The surface that the binder covers is largely helical, with a patch of glycine, proline, tyrosine and valine bordered by glutamines, a histidine and positively charged side chains. It belongs to a helix-turn-helix domain containing protein from an uncultured Caudovirales phage, and the binder is a 94-residue minibinder. All structures and binding effects described here are computed, not measured, and may be mistaken.

Target sequence: MSSEIKAMNLPRQQAKLYAALASGTDVLIDDLFRILMDREPPKTAQQHLGPYIVKLNRRLQTHGMVVSPGALKRTYALKKLQVQK

Starting binder sequence: MEDIDFDWLDRLLKEYVKDPADARRLIEIAREVSEGRSPSEAFRLFYRRVREDPSFSRETKRGAYTAFGIALAKFIEDEDELEEFLRLYEEILS

Predicted structure:
Amino acid sequence: MSSEIKAMNLPRQQAKLYAALASGTDVLIDDLFRILMDREPPKTAQQHLGPYIVKLNRRLQTHGMVVSPGALKRTYALKKLQVQK
Amino acid sequence: MEDIDFDWLDRLLKEYVKDPADARRLIEIAREVSEGRSPSEAFRLFYRRVREDPSFSRETKRGAYTAFGIALAKFIEDEDELEEFLRLYEEILS
Repeated sequence: MSSEIKAMNLPRQQAKLYAALASGTDVLIDDLFRILMDREPPKTAQQHLGPYIVKLNRRLQTHGMVVSPGALKRTYALKKLQVQK
Repeated sequence: MEDIDFDWLDRLLKEYVKDPADARRLIEIAREVSEGRSPSEAFRLFYRRVREDPSFSRETKRGAYTAFGIALAKFIEDEDELEEFLRLYEEILS
């Protein structure tokens, strides 16, 4: 468990998602679903992940990070927030 | 529970619901069901009201559940409450 996860005080499910995305590479939605739900992803896996991604992003926002669609289709990637608004 | 961001819900509904008039009606239903209720109670009532309305297409109904579920989940702070809500969300989307 990285010190980053402990410093953010992430609940278990959010910590699982963060750990899978922490490398910053594109991660398939189906892989994220398997990690979080421990079952085969349905075709609607992205819709199922919606609330989980939103809750994680609420925590990540205060640490200058966001999970958003990756460059590859049907992926998410962890990114650093660079735009000030 | 009055902390739902209805401006954000409007943007979510535009993403998932094609007809703007339907999106407007869905926001009104979301406001009504949210008042004085927990997120799980609001979501159950929303599901019932939307499911039983024949004027919404199947695609609109699924989009509505997705958009409202995301909006509700964002503002649930209690972990046990969130877990209960997410179980309900998964059941309805299945």

The binder lays its fourth and fifth helices across target Gly50, Pro51, Tyr52 and Val54. Target Gln47 and His48 lie to one side, and Lys55 and Arg58 to the other, by the loop joining those helices. The starting design is the initial running best, and each mutant is made from and compared with the running best.

The first mutant combines Thr66Asn, Phe75Ser and Glu77Arg. Binder Thr66 rests against target Gln47, while Phe75 touches Arg58 and Glu77 forms a salt bridge with it. The mutant ranks worse and has no reliable modelled pose. Facing one arginine with another may be unfavorable, but the substitutions cannot be judged separately.

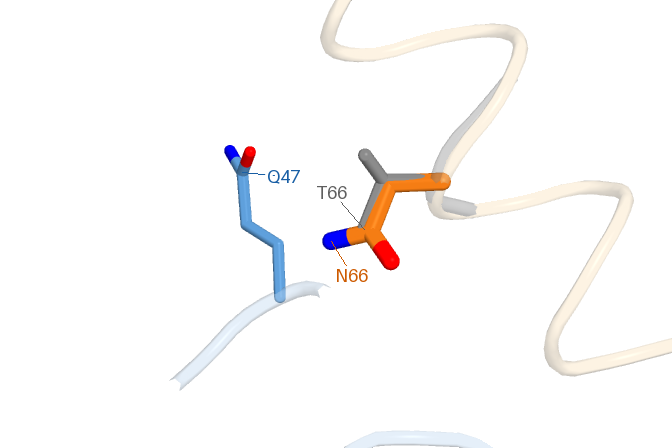
Thr66Asn near target Gln47, overlaid on the earlier pose, with the old side chain gray, the new one orange and target residues blue. Here and below, any dashes link polar atoms that lie close in one sampled model; only those that persist from model to model count as bonds in the text.

Lys74Leu, Leu82Glu and Glu90Asp come next. Binder Lys74 touches target Val54 and hydrogen-bonds through its backbone to Lys55 and Arg58, and Leu82 lies against Lys55. Glu90 contacts Met37, pairs with Arg39 and hydrogen-bonds to His48. The ranking is essentially unchanged, so the running best stays. With the pose uncertain, harmless changes cannot be told from changes that cancel.

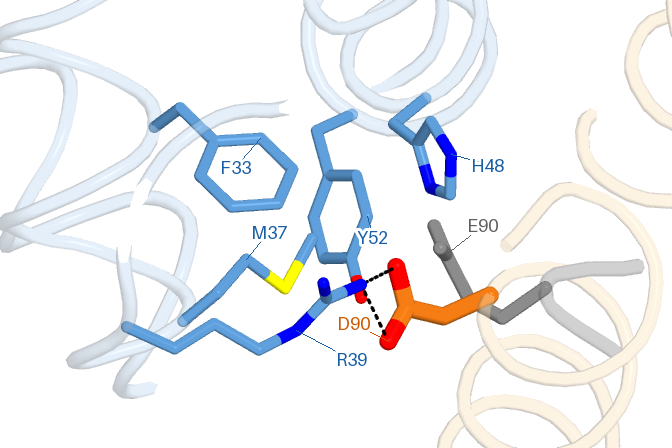
Glu90Asp with target Met37, Arg39 and His48.

Thr66Ser trims the binder side chain beside target Gln47, and is joined by Lys74Glu at the Val54 contact and Glu77Tyr at the Arg58 salt bridge. This mutant scores below the running best and cannot be placed with confidence. Moving an acid from position 77 to 74 does not pay in this combination.

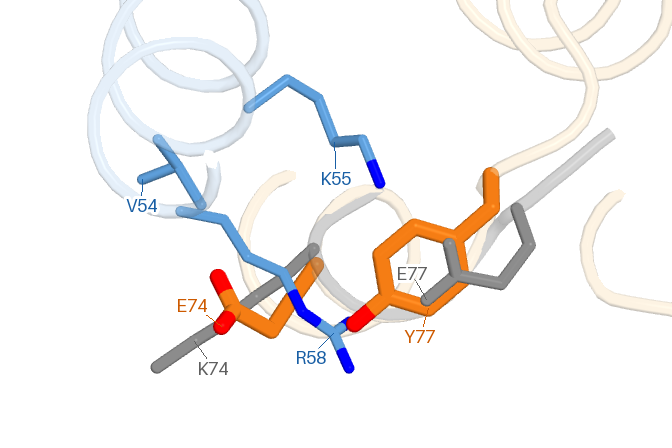
Lys74Glu and Glu77Tyr near target Val54, Lys55 and Arg58, overlaid on the earlier pose.

In the mutant bearing Thr66Tyr, Ile70Met and Glu79Ile, the old residues touch target Gln47, the Gly50, Pro51 and Val54 patch, and Pro11, respectively. The result is a predicted loss, with no dependable pose. A ring at 66 could crowd the neighboring turn of the binder helix, though either of the other substitutions might be responsible.

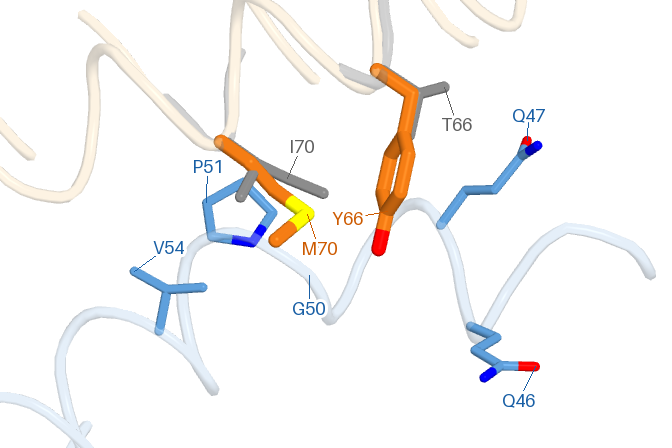
Ile70Met and Thr66Tyr near target Gln47, Gly50, Pro51 and Val54, overlaid on the earlier pose.

Glu77Asp shortens the binder loop acid that pairs with target Arg58. It ranks about level with the running best and is not kept. Asp77 still makes the salt bridge, which suggests that the exact reach of this side chain matters little.

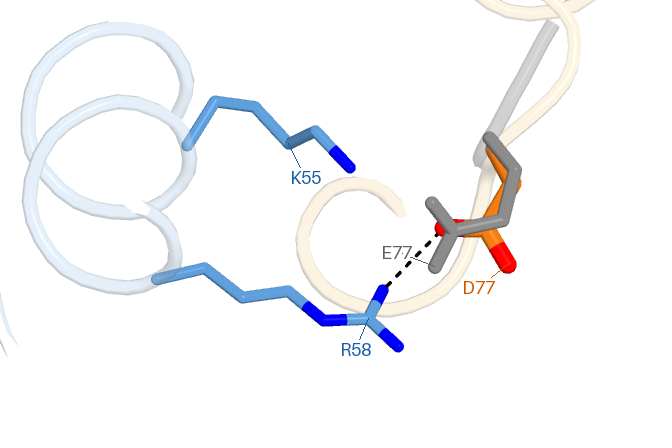
Glu77Asp with target Lys55 and Arg58.

Binder Leu93, near the end of the fifth helix, sits against target Gln47 and His48. Leu93Trp scores below the running best. Its contacts cannot be read reliably, but a broad, rigid indole may fit this spot less well than a compact aliphatic group.

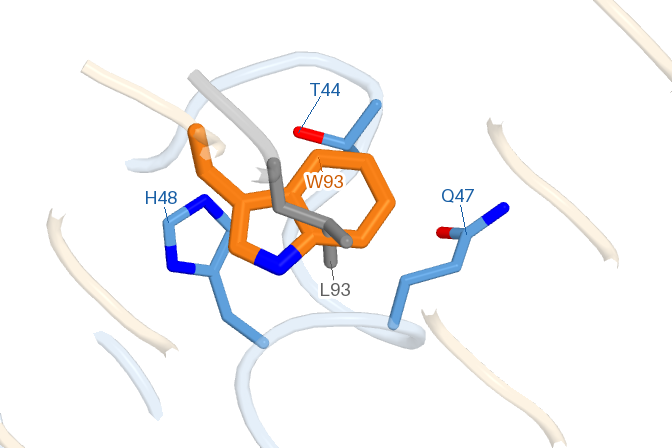
Leu93Trp with target Thr44, Gln47 and His48.

Another mutant joins Lys74Glu, at the contact with target Val54, to Ile76Phe and Tyr89Gln. The backbone of binder Ile76 hydrogen-bonds to Lys55, while Tyr89 lies on His48 and Pro51 and hydrogen-bonds to the Gln47 backbone. The mutant ranks worse, and its placement is unresolved. Losing the tyrosine, which supplies both packing and a polar anchor, is one plausible cause.

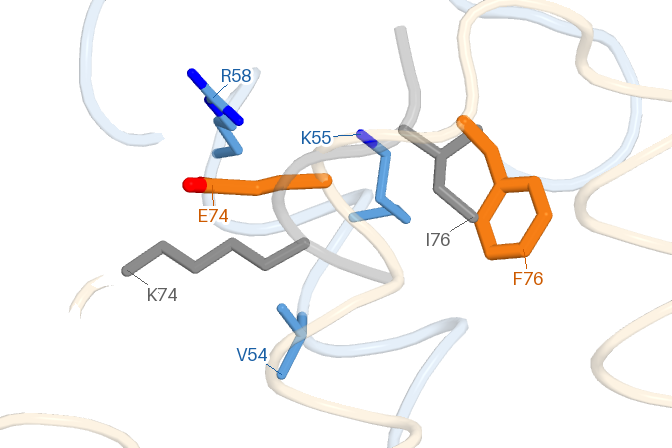
Lys74Glu and Ile76Phe near target Val54, Lys55 and Arg58, overlaid on the earlier pose.

Phe75Asp, Leu86Trp and Leu93Gln replace binder residues that touch target Arg58, the Pro51 and Tyr52 pair, and the Gln47 and His48 pair, respectively. A predicted loss follows, without a trustworthy pose. The set removes nonpolar surface at the edges and adds bulk in the middle, and either could hurt.

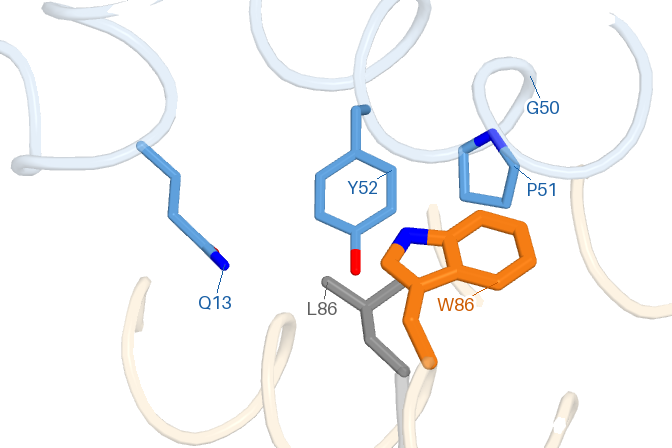
Leu86Trp near target Gln13, Pro51 and Tyr52, overlaid on the earlier pose.

Ile70Leu and Leu86Ser alter binder residues that meet over target Pro51, and Glu90Asp shortens the acid that reaches Arg39 and His48. Together they rank worse, and no firm pose emerges. Serine would leave much of the Pro51 and Tyr52 surface uncovered, making it a suspect, although its effect is not isolated.

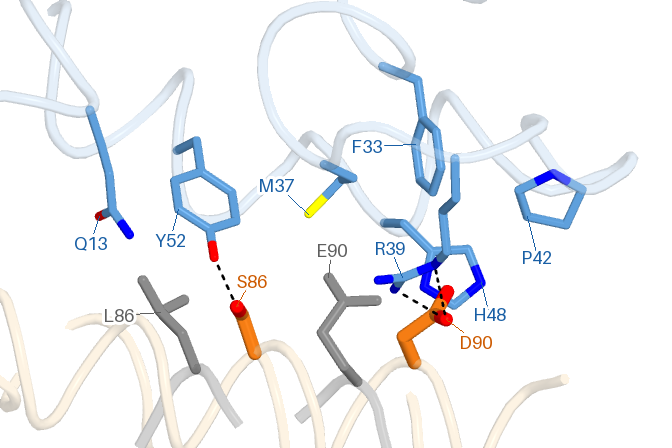
Glu90Asp and Leu86Ser with target Met37, Arg39, His48 and Tyr52.

Thr66Tyr, at the contact with target Gln47, is now combined with Ile76Phe and Leu82Glu, whose original residues both engage Lys55. This mutant scores below the running best. Its geometry is too uncertain to explain why, and each substitution has so far appeared only in company.

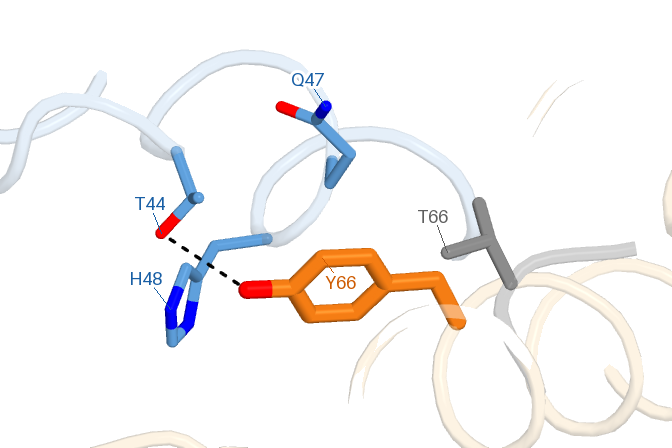
Thr66Tyr with target Thr44, Gln47 and His48.

Ala73Glu changes a small binder residue that touches target Pro51 and hydrogen-bonds through its backbone to Lys55. It brings a predicted loss and an ill-defined pose. There is probably little room where the helices approach so closely, and a carboxylate would be costly to bury against proline.

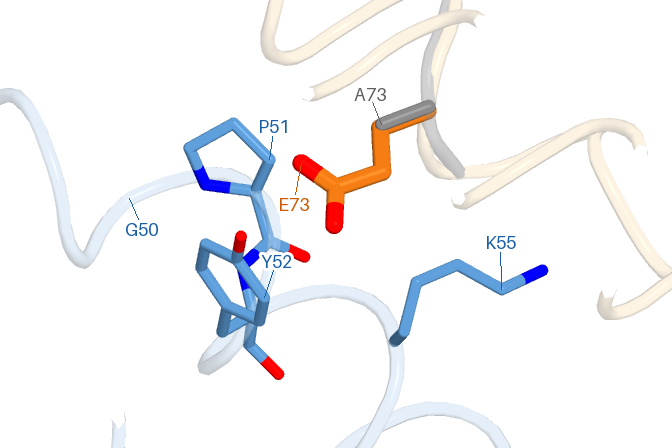
Ala73Glu near target Pro51, Tyr52 and Lys55, overlaid on the earlier pose.

Leu82Gln puts an amide in place of the binder leucine that leans on target Lys55. The mutant ranks worse, with no convincing pose. Leucine may suit the hydrocarbon stem of the lysine better, but the earlier tie containing Leu82Glu cautions against a strict ban on polar residues here.

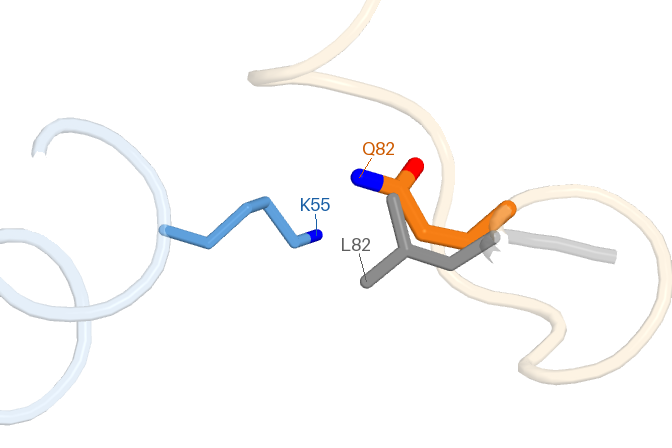
Leu82Gln with target Lys55.

Glu77Asn removes the binder charge that pairs with target Arg58. The ranking hardly moves, and the starting design remains the running best. Asn77 only grazes Lys55 and Arg58, so this loop salt bridge appears to contribute little.

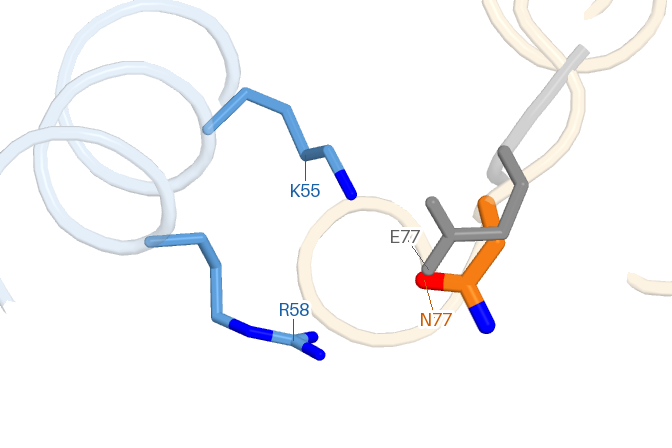
Glu77Asn with target Lys55 and Arg58.

Lys74Glu returns at the contact with target Val54, alongside Tyr89Arg and Leu93Asn, which replace binder residues covering Gln47 and His48. The outcome is a predicted loss, and the complex is not modelled with confidence. Stripping both an aromatic and an aliphatic group from that flank could outweigh whatever the glutamate does.

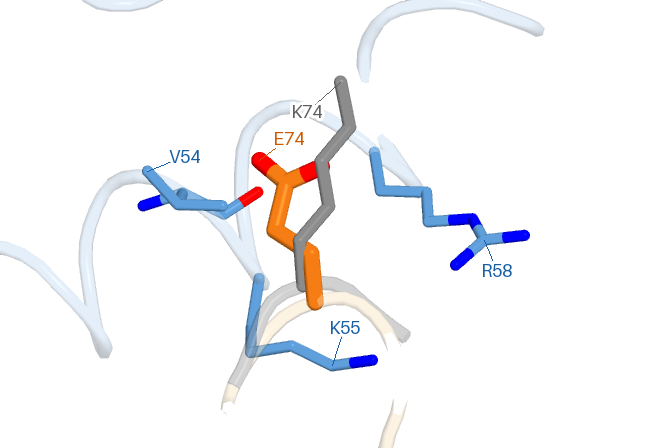
Lys74Glu near target Val54, Lys55 and Arg58, overlaid on the earlier pose.

Tyr16Trp, Lys74Asp and Glu83Gln form the next mutant. Binder Tyr16, in the first helix, just brushes target Gln47, Lys74 contacts Val54, Lys55 and Arg58, and Glu83 has no persistent partner. The mutant ranks far better and becomes the running best, carrying all three substitutions forward. Trp16 lies against Gln46 and Gln47, and Gln83 hydrogen-bonds to Gln13. Asp74 keeps the Val54 contact and the backbone bond to Lys55, and forms a salt bridge with Arg58. Wider coverage and a better charge match may both help, but their shares are unknown. Every mutant with glutamate at 74 ranks worse, so either length matters or the accompanying substitutions mask a benefit.

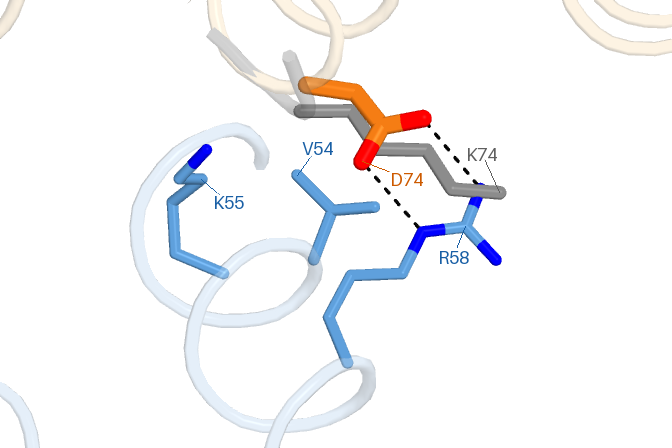
Lys74Asp with target Val54, Lys55 and Arg58.

Asp74Asn keeps the size of the binder residue paired with target Arg58 while removing its charge. It scores far below the new running best, and the pose becomes uncertain. Because the two side chains have nearly the same shape, the carboxylate is probably important in this design. The same switch from acid to amide therefore seems to cost far more at 74 than at 77.

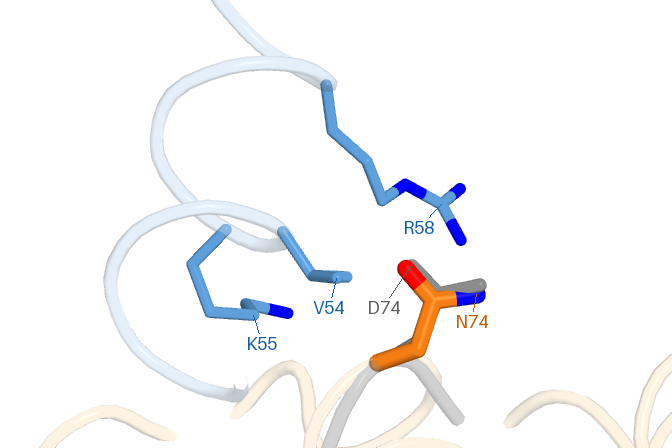
Asp74Asn with target Val54, Lys55 and Arg58.

Leu93Lys places a positive charge where the binder leucine meets target Gln47 and His48. The predicted loss is large, and no credible pose is found. Taken with the tryptophan, glutamine and asparagine mutants, this suggests a site suited to a medium-sized nonpolar side chain.

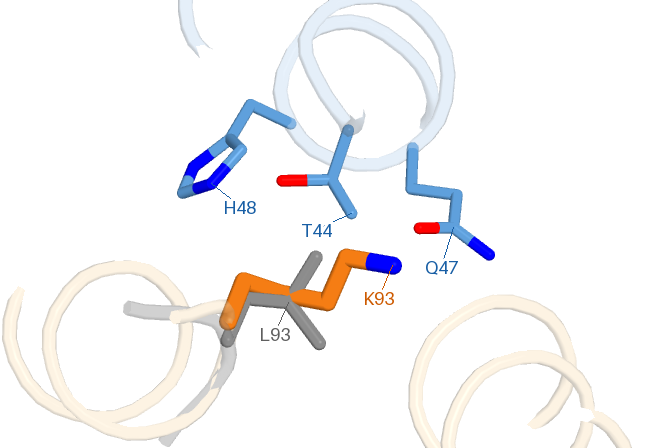
Leu93Lys near target Thr44, Gln47 and His48, overlaid on the earlier pose.

Ile70Trp enlarges the binder residue that covers target Gly50, Pro51 and Val54. It gives a predicted gain and becomes the running best. Trp70 stays on Gly50 and Pro51, gives up Val54 and adds a hydrogen bond to the Gln47 backbone. Elsewhere, binder Arg62 loses contact with target Thr44, and binder Tyr89 with target His48. Glycine, lacking a side chain, likely leaves room for a flat ring whose NH can reach a backbone carbonyl. Methionine and leucine, tried here only in combinations that rank worse, have neither feature.

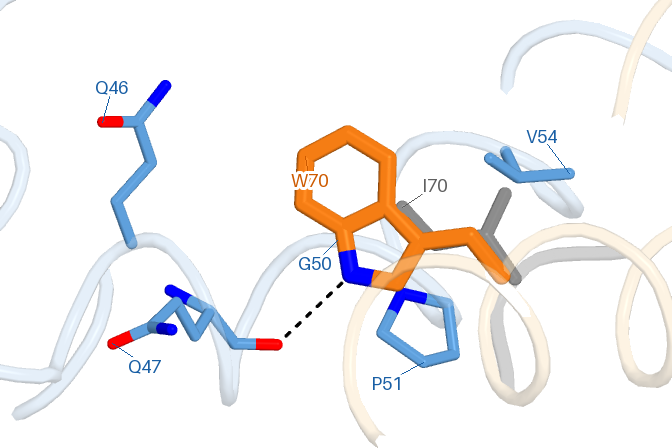
Ile70Trp with target Gln47, Gly50, Pro51 and Val54.

The best design overall carries Tyr16Trp, Ile70Trp, Lys74Asp and Glu83Gln. It ranks far better than the start, and its interface is predicted with confidence.

Final binder sequence: MEDIDFDWLDRLLKEWVKDPADARRLIEIAREVSEGRSPSEAFRLFYRRVREDPSFSRETKRGAYTAFGWALADFIEDEDELQEFLRLYEEILS

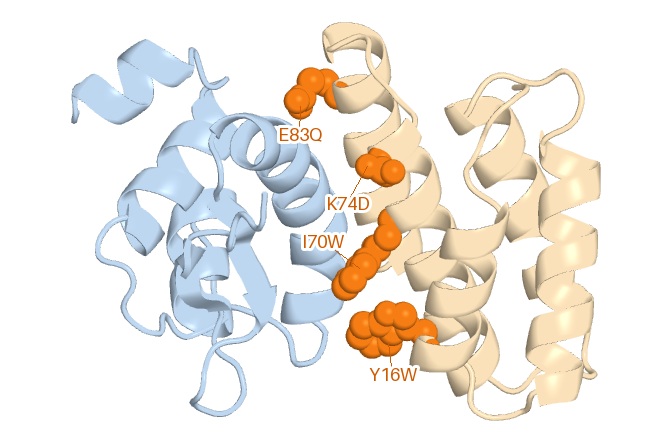
The whole final complex, with the target pale blue, the binder pale orange and the substituted side chains as orange spheres.

The predictions favor a binder that covers target Gly50, Pro51 and Tyr52 closely, with tryptophan at binder position 70, a small alanine at 73 and leucine at 86. On the basic flank, they favor aspartate at 74 against target Arg58 and leucine at 82 along Lys55, which also bonds to the binder backbone. Position 77 accepts glutamate, aspartate or asparagine about equally in the starting design.

Around target Gln46, Gln47 and His48, the modelled interface rests on leucine at 93, together with tryptophan at 16 and hydrogen bonds from Thr66, Tyr89 and Glu90. Binder Gln83 adds a bond to target Gln13. Support for positions 16, 66, 83, 86, 89 and 90 comes only from contacts and combined substitutions, so it is less secure. The changes that the predictions most directly advise against are neutralizing Asp74, putting lysine or tryptophan at 93, putting glutamate at 73 and replacing Leu82 with glutamine.